# Side-chain changes in a nanobody against GTP diphosphokinase

The target was GTP diphosphokinase from Adhaeribacter, possibly a single domain of it: MEAIVLNNQFTETELKVLAFVTEKHGQQKRKYTHEPYVNHLIRVALKVKEYTQDSRMVMAALCHDLLEDTKCTVVELYQFFIGINLTEADSDYICFLVKELTDVFTAEAFPQFNRKTRKELEAARLWEISPEAQTIKYADLIDNTSSIVPHGGAFAKVYLKEKKRVLAQMDKGHPELYQLASSIVEAV

The starting nanobody, numbered sequentially along its chain: EVQLQASGGGLVQAGGSLRLSCAASGSNSKIWLMAWYRQSPGKERELVAKSVRRTIDVADSVKGRFTISNDAAKNTVDLQMNSLKPEDTAVYYCNAVYSKNPFSPTDFDDVWGQGTQVTVSS

The predicted pose of the binder on its target:
Amino acid sequence: MEAIVLNNQFTETELKVLAFVTEKHGQQKRKYTHEPYVNHLIRVALKVKEYTQDSRMVMAALCHDLLEDTKCTVVELYQFFIGINLTEADSDYICFLVKELTDVFTAEAFPQFNRKTRKELEAARLWEISPEAQTIKYADLIDNTSSIVPHGGAFAKVYLKEKKRVLAQMDKGHPELYQLASSIVEAV
Amino acid sequence: EVQLQASGGGLVQAGGSLRLSCAASGSNSKIWLMAWYRQSPGKERELVAKSVRRTIDVADSVKGRFTISNDAAKNTVDLQMNSLKPEDTAVYYCNAVYSKNPFSPTDFDDVWGQGTQVTVSS
Repeated sequence: MEAIVLNNQFTETELKVLAFVTEKHGQQKRKYTHEPYVNHLIRVALKVKEYTQDSRMVMAALCHDLLEDTKCTVVELYQFFIGINLTEADSDYICFLVKELTDVFTAEAFPQFNRKTRKELEAARLWEISPEAQTIKYADLIDNTSSIVPHGGAFAKVYLKEKKRVLAQMDKGHPELYQLASSIVEAV
Repeated sequence: EVQLQASGGGLVQAGGSLRLSCAASGSNSKIWLMAWYRQSPGKERELVAKSVRRTIDVADSVKGRFTISNDAAKNTVDLQMNSLKPEDTAVYYCNAVYSKNPFSPTDFDDVWGQGTQVTVSS
């Protein structure tokens, strides 16, 4: 991957996390752009880094799709952080953020619910996650909107309507990044 | 552990009314959704009405006839059924989604109440 170009953008510890998520996501591609999935993770983490000095938030942003999209478990993720010399407290906190960023209300977990109900529950859950997790979610939404709107056709309108509803009460995160996310969803 | 107790079913003439009640009991859990489903003979279980936090939704097939109300402080949800028709005959089930820790929006489960029969004669 572009490790030399990224050395000036990430700390040594963050680069170790990037290598780990690159391995775990493997050959996964972005749905609409078909680029390597890791490019999404890098863009989200770099956006988060513009708004925080907390490297744990940057590392959580790199990891935010691990539990959802890969075989990686929260136990394995914790052991990885310990193995790169993070403290137990920092390792627990990053894992907590990644869990908050992982969808709960899936069709597999709650088959009695239709898509509308599952999205309503996820929105309600996202309104309750930590301010730090909400900040990361703003960056994730910005990156997803940038790829979906140019390529998604009629689905882009459904997507934007859903994200406007999510953002309506997901306002505990970084206020400048919240305003950026809101303006991008409103710009259509 | 959350448990649901449903009540209020029975036999009613077409055009009549019934009120179903579902009470959630048990512990330190936070309720995120309470819903009513029904299952008619030979059909799949279908959503009738739900409450997600403060947002209420009623299925199109019963809109204008059924009303859902909830009391989050008492963890109850009621289904007021008016202008009942024979096609409303079904077993009615309540369902709840809860978080096991009220301060952690990461661990969720659901629970079903026992069904209560509603029969609408013509």

All structures, and all effects on binding, were computed rather than measured.

## Design 1: K50Q

The binder's Lys50, in CDR2, lay against target Thr117 and formed a salt bridge with Glu120. With glutamine there, predicted affinity was about the same, and the starting sequence remained the parent. Gln50 hydrogen-bonded to Thr117, while binder Thr55 picked up Glu120 and Arg165. These gains may have offset losing the salt bridge and the contacts of binder Tyr37 and Asn95 with Gln112.

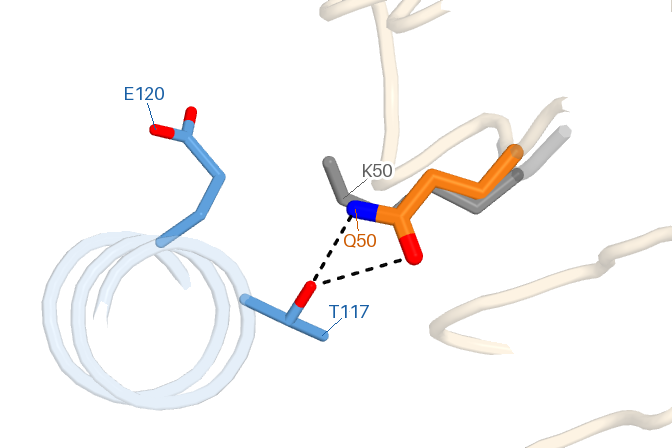
K50Q beside target Thr117 and Glu120, with the old side chain gray, the new one orange and target residues blue. Dashes in these pictures mark polar contacts in a single prediction; some don't hold up in repeat predictions, and the text doesn't count them.

## Design 2: P105V

In CDR3, Pro105 touched target Glu128 and Ile129, and its backbone hydrogen-bonded to Arg125. Valine was predicted to boost binding, and this design became the parent. Val105 kept those contacts and added packing against Glu100, suggesting that its branched side chain filled the site more fully.

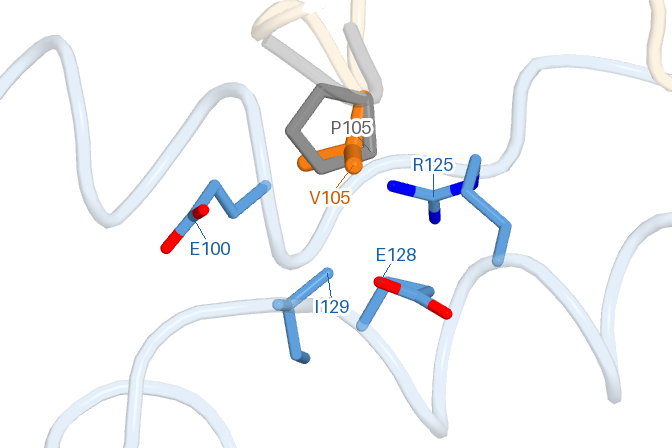
P105V among target Glu100, Arg125, Glu128 and Ile129.

## Design 3: L33I, D57F, D107E

Leu33 in CDR1 rested on target Phe113 and Leu121, while Asp57 in CDR2 and Asp107 in CDR3 paired with Lys116 and Lys99, respectively. Together the changes were computed to be strongly unfavorable. Ile33 and Glu107 kept their partners, but Phe57 found none. Elsewhere, binder Lys50 stopped packing on Thr117, and Val105 traded packing on Glu100 for Arg125. No single change could be blamed.

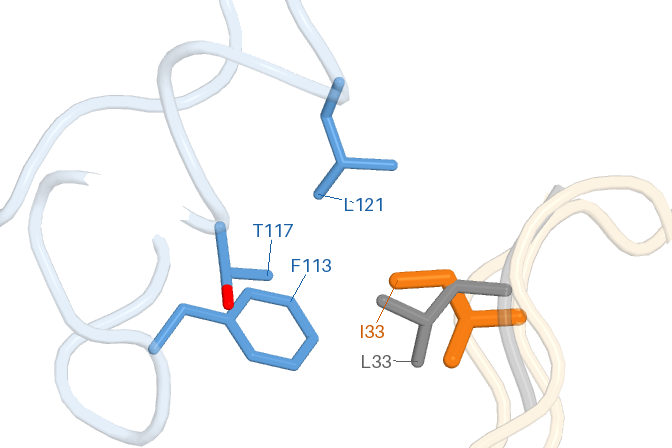
L33I with target Phe113, Thr117 and Leu121.

## Design 4: N95W, F108Y, D110S

All three positions lay in CDR3. Asn95 and Asp110 hydrogen-bonded to target Gln112, Asp110 also touched Phe110, and the binder's Phe108 sat against Val104, Phe105 and Arg125. Predicted affinity was far lower. The complex could not be modelled reliably, so there were no contacts to explain the drop.

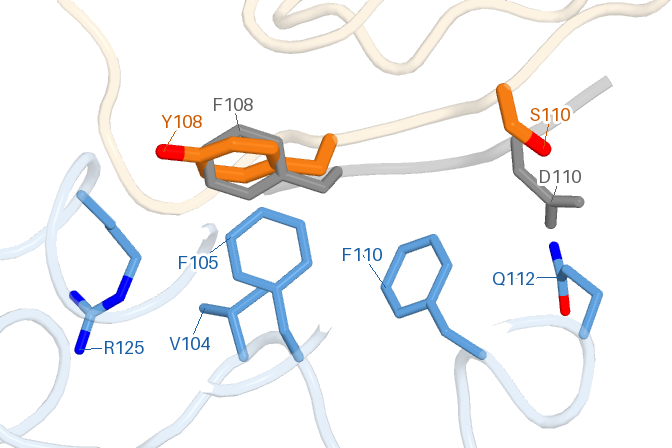
F108Y and D110S near target Val104, Phe105, Phe110, Gln112 and Arg125.

## Design 5: K30R, V52I, N101S

In the parent, Lys30 in CDR1 only grazed target Glu128, Val52 in CDR2 touched Leu121, and Asn101 in CDR3 had no stable partner. The combination was computed to be favorable and became the new parent. Arg30 formed a salt bridge with Glu128, Ile52 reached Glu120 as well as Leu121, and Ser101 stayed free. The longer reach at 30 and 52 plausibly helped, though neither change was tested alone.

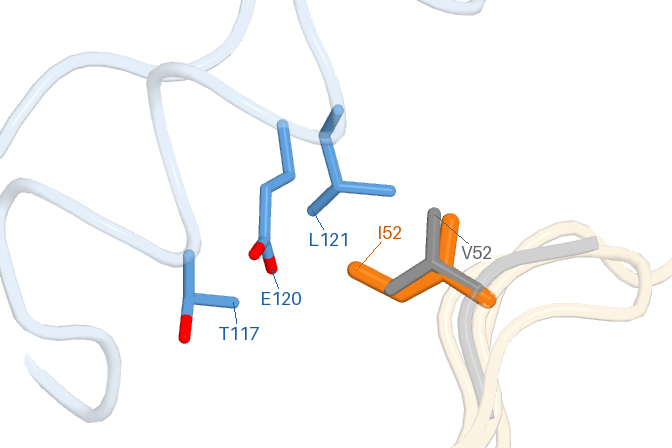
V52I beside target Thr117, Glu120 and Leu121.

## Design 6: T106V

Thr106 in CDR3 leaned on target Lys99 and Glu100. Valine left predicted affinity essentially unchanged and was not kept. Similar in shape, it touched the same residues, so the threonine hydroxyl seemed dispensable.

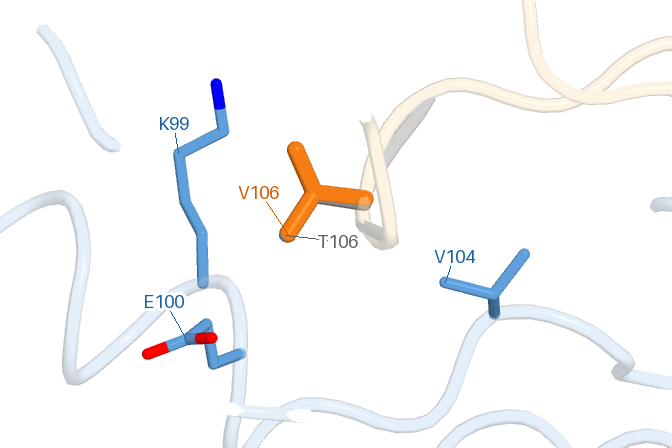
T106V with target Lys99, Glu100 and Val104.

## Design 7: D57E, N95L, V105E

The binder's Asp57 paired with target Lys116, Asn95 bonded to Gln112, and Val105 packed against Glu100, Glu128 and Ile129. These changes were predicted to diminish binding sharply. Glu57 kept its salt bridge but lay near Glu120, and Glu105 lay near Glu100, so repulsion probably contributed. Leu95 touched Phe113 instead of Gln112, while binder Tyr37 lost Gln112 and Arg30 lost its salt bridge.

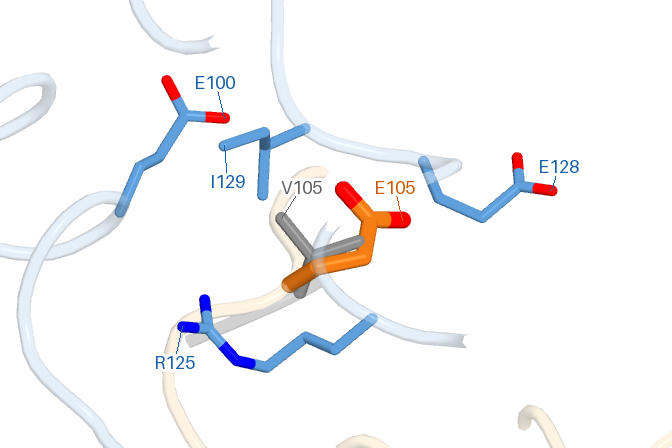
V105E among target Glu100, Arg125, Glu128 and Ile129.

## Design 8: I52L, D57N, F108I

The parent's Ile52 touched target Glu120 and Leu121, Asp57 paired with Lys116, and Phe108 covered Val104, Phe105 and Arg125. Predicted affinity was lower with these replacements. Leu52 kept both contacts, but Asn57 had no lasting partner, Ile108 missed Arg125, and binder Trp32 came away from Glu128. Losing the broad aromatic ring was one possible cause.

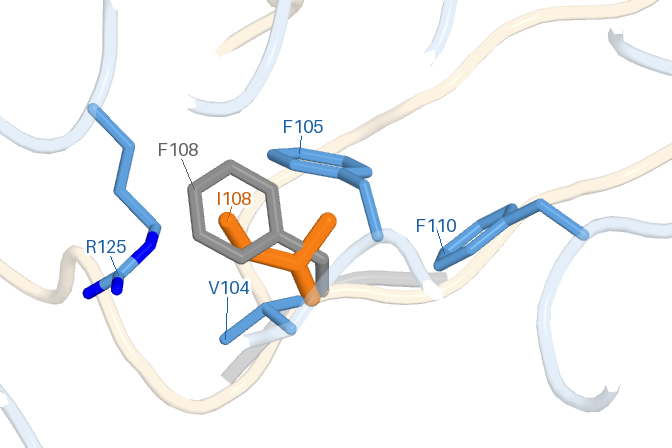
F108I with target Val104, Phe105, Phe110 and Arg125.

## Design 9: R53L, V105A, D107W

Arg53 in CDR2 and Asp107 formed salt bridges with target Glu128 and Lys99, respectively, and Val105 packed against Glu100, Glu128 and Ile129. This set was computed to be unfavorable. Both bridges vanished, with Leu53 merely brushing Ala124 and Trp107 holding no partner. Ala105 kept only the backbone bond to Arg125. Lost charge pairs and lost packing could each have mattered.

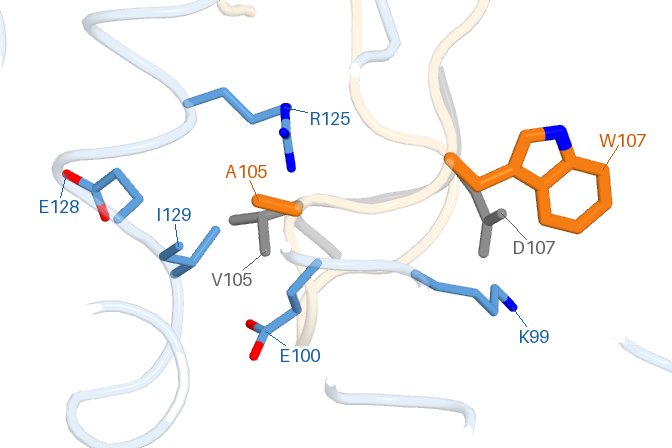
V105A and D107W near target Lys99, Glu100, Arg125, Glu128 and Ile129.

## Design 10: F108T

Here the only change was to the binder's Phe108, whose ring lay against target Val104, Phe105 and Arg125. Threonine gave a much lower predicted affinity. It still touched Val104 and Phe105 but missed Arg125, and binder Val105 lost its hold on Arg125, Glu128 and Ile129. The ring therefore appeared to brace the neighboring loop as well as cover a hydrophobic patch.

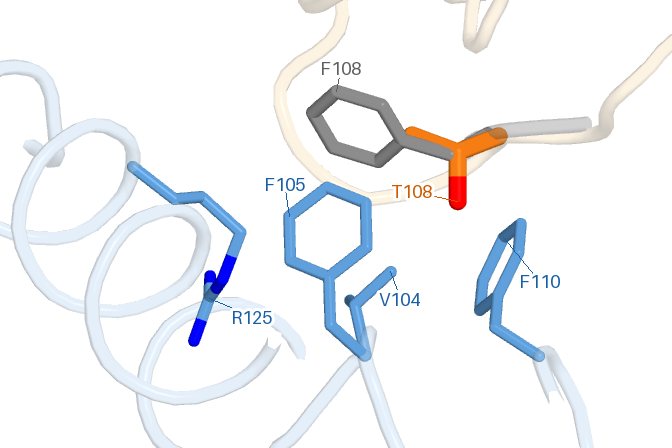
F108T with target Val104, Phe105, Phe110 and Arg125.

## Design 11: I52V, V105I, D109V

The binder's Ile52 contacted target Glu120 and Leu121, Val105 contacted Glu100, Glu128 and Ile129, and Asp109 in CDR3 skimmed Phe110. The three changes were predicted to diminish binding. Val52 lost Glu120, Ile105 lost Glu100 despite being larger, and Val109 remained peripheral. Two contacts gained in earlier parents were thus undone, a plausible source of the decline.

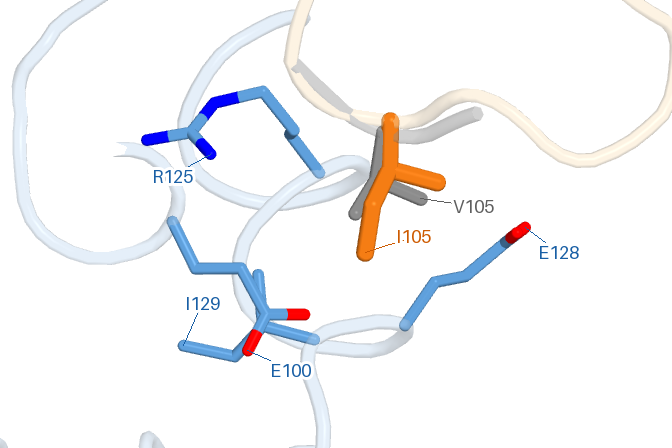
V105I among target Glu100, Arg125, Glu128 and Ile129.

## Design 12: D110F

The binder's Asp110 touched target Phe110 and hydrogen-bonded to Gln112. Phenylalanine was computed to be neutral, so the parent stood. The new ring packed on both residues, perhaps compensating for the missing hydrogen bond.

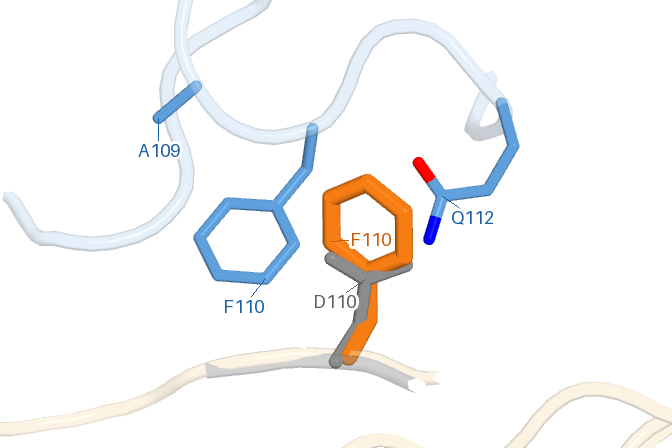
D110F beside target Ala109, Phe110 and Gln112.

## Design 13: D57S

The parent's Asp57 formed a salt bridge with target Lys116. Predicted affinity held roughly steady with serine, which was not adopted. Ser57 made no persistent contact, and binder Lys50 stopped packing on Thr117. The bridge apparently contributed little, so its loss alone was unlikely to explain designs 3 and 8.

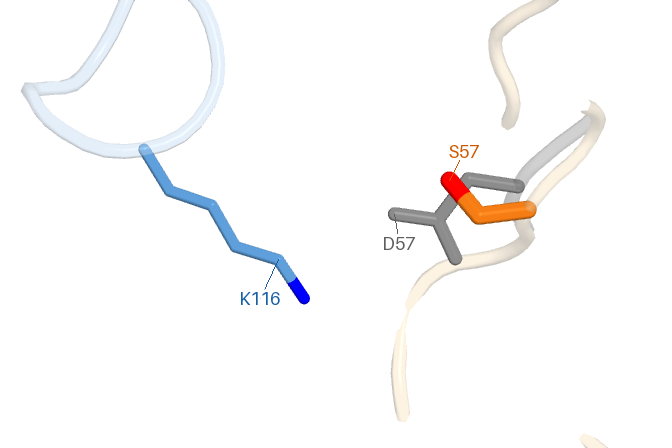
D57S near target Lys116.

## Design 14: R53K

The binder's Arg53 paired with target Glu128. Lysine was predicted to preserve binding without improving it, and arginine stayed. Lys53 carried the same charge and formed the same salt bridge.

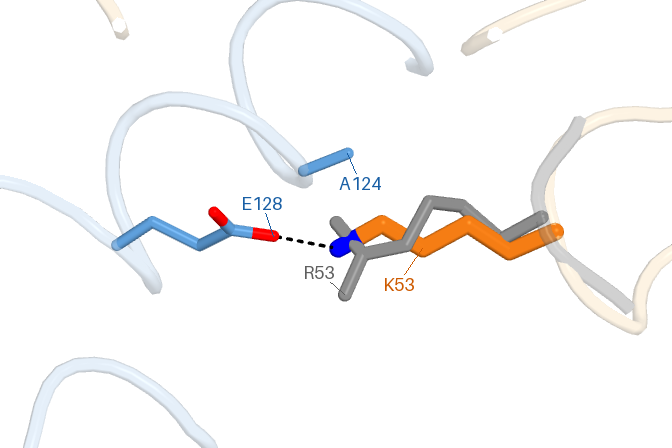
R53K with target Ala124 and Glu128.

## Design 15: R53T

This change replaced the same arginine, the partner of target Glu128, with a short, uncharged residue. Predicted affinity was again similar, and the parent was retained. Thr53 had no regular contact, so this bridge seemed optional, possibly because binder Arg30 also paired with Glu128.

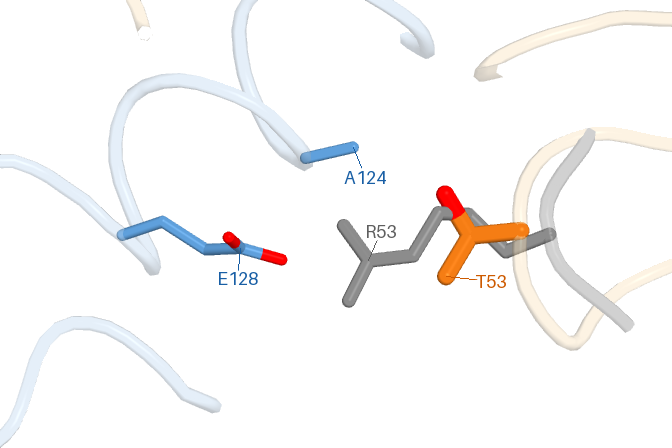
R53T with target Ala124 and Glu128.

## Design 16: N95W

The binder's Asn95 hydrogen-bonded to target Gln112. Tryptophan on its own was computed to be unfavorable. It packed against Phe113, but the bond to Gln112 disappeared, as did binder Tyr37's contacts with Gln112 and Lys50's hydrogen bond to Thr117. Leucine in design 7 had also coincided with Tyr37 letting go, suggesting that larger hydrophobic residues disturbed this polar site.

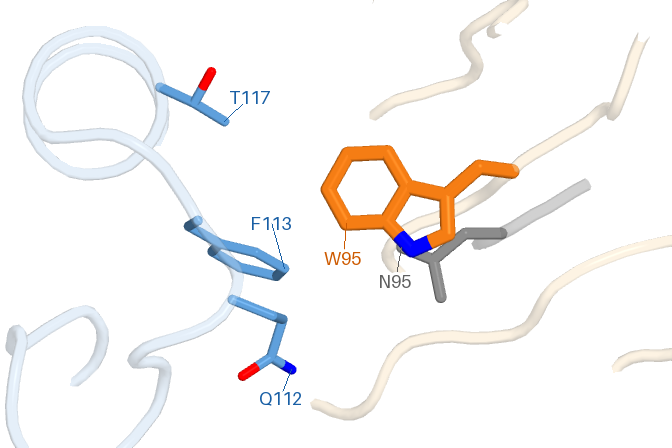
N95W near target Gln112, Phe113 and Thr117.

## Design 17: D110S

The parent's Asp110 lay against target Phe110 and bonded to Gln112. Serine made little difference to predicted affinity and was not carried forward. It kept both interactions, and binder Arg53 gained a hydrogen bond to the backbone of Ala124. Position 110 seemed not to need a charge, making D110S an unlikely sole cause of the drop in design 4.

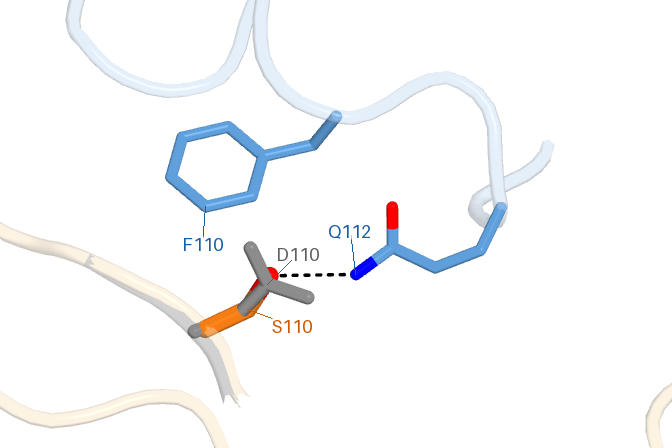
D110S beside target Phe110 and Gln112.

## Design 18: V105S

The binder's Val105 packed against target Glu100, Glu128 and Ile129, with a backbone bond to Arg125. Serine was predicted to diminish binding. It kept the backbone bond and added a hydrogen bond to Glu100, but lost all three packing contacts. Filling this site apparently mattered more than adding a polar bond.

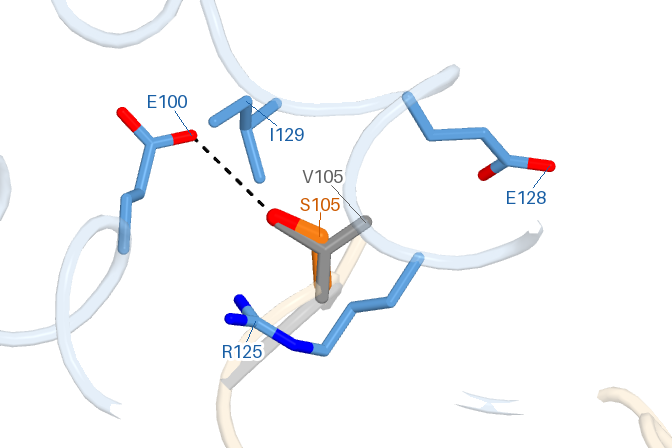
V105S among target Glu100, Arg125, Glu128 and Ile129.

## The best design

Design 5 was best overall, carrying K30R, V52I, N101S and P105V, with higher predicted affinity than the start and a confidently modelled interface.

Its sequence: EVQLQASGGGLVQAGGSLRLSCAASGSNSRIWLMAWYRQSPGKERELVAKSIRRTIDVADSVKGRFTISNDAAKNTVDLQMNSLKPEDTAVYYCNAVYSKSPFSVTDFDDVWGQGTQVTVSS

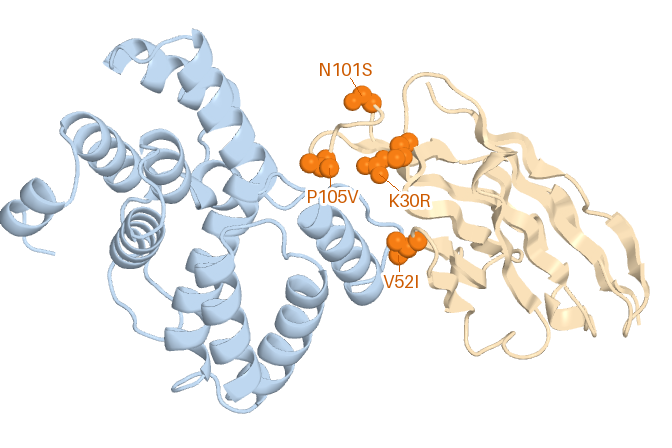
The whole final complex, with the target pale blue, the binder pale orange and side chains that differ from the start as orange spheres.

## What this target wants from a binder

The predictions favored a CDR3 with a large aromatic residue at 108, covering target Val104, Phe105 and Arg125, and valine at 105, fitted between Glu100, Glu128 and Ile129. They also favored a small polar asparagine at 95, holding Gln112 together with framework Tyr37. Arginine at 30, facing Glu128, and isoleucine at 52, facing Glu120 and Leu121, were supported only as part of a combination. The binder's Trp32, Leu33 and Val97 supplied further hydrophobic packing, but their individual importance went untested.

Binder positions 50, 53, 57, 106 and 110 each tolerated a single change, and the salt bridges at the first three appeared individually expendable. The predictions argued against shrinking Phe108, placing bulk at 95 or putting serine at 105. Less certainly, they also disfavored glutamates close to the target's Glu100 and Glu120.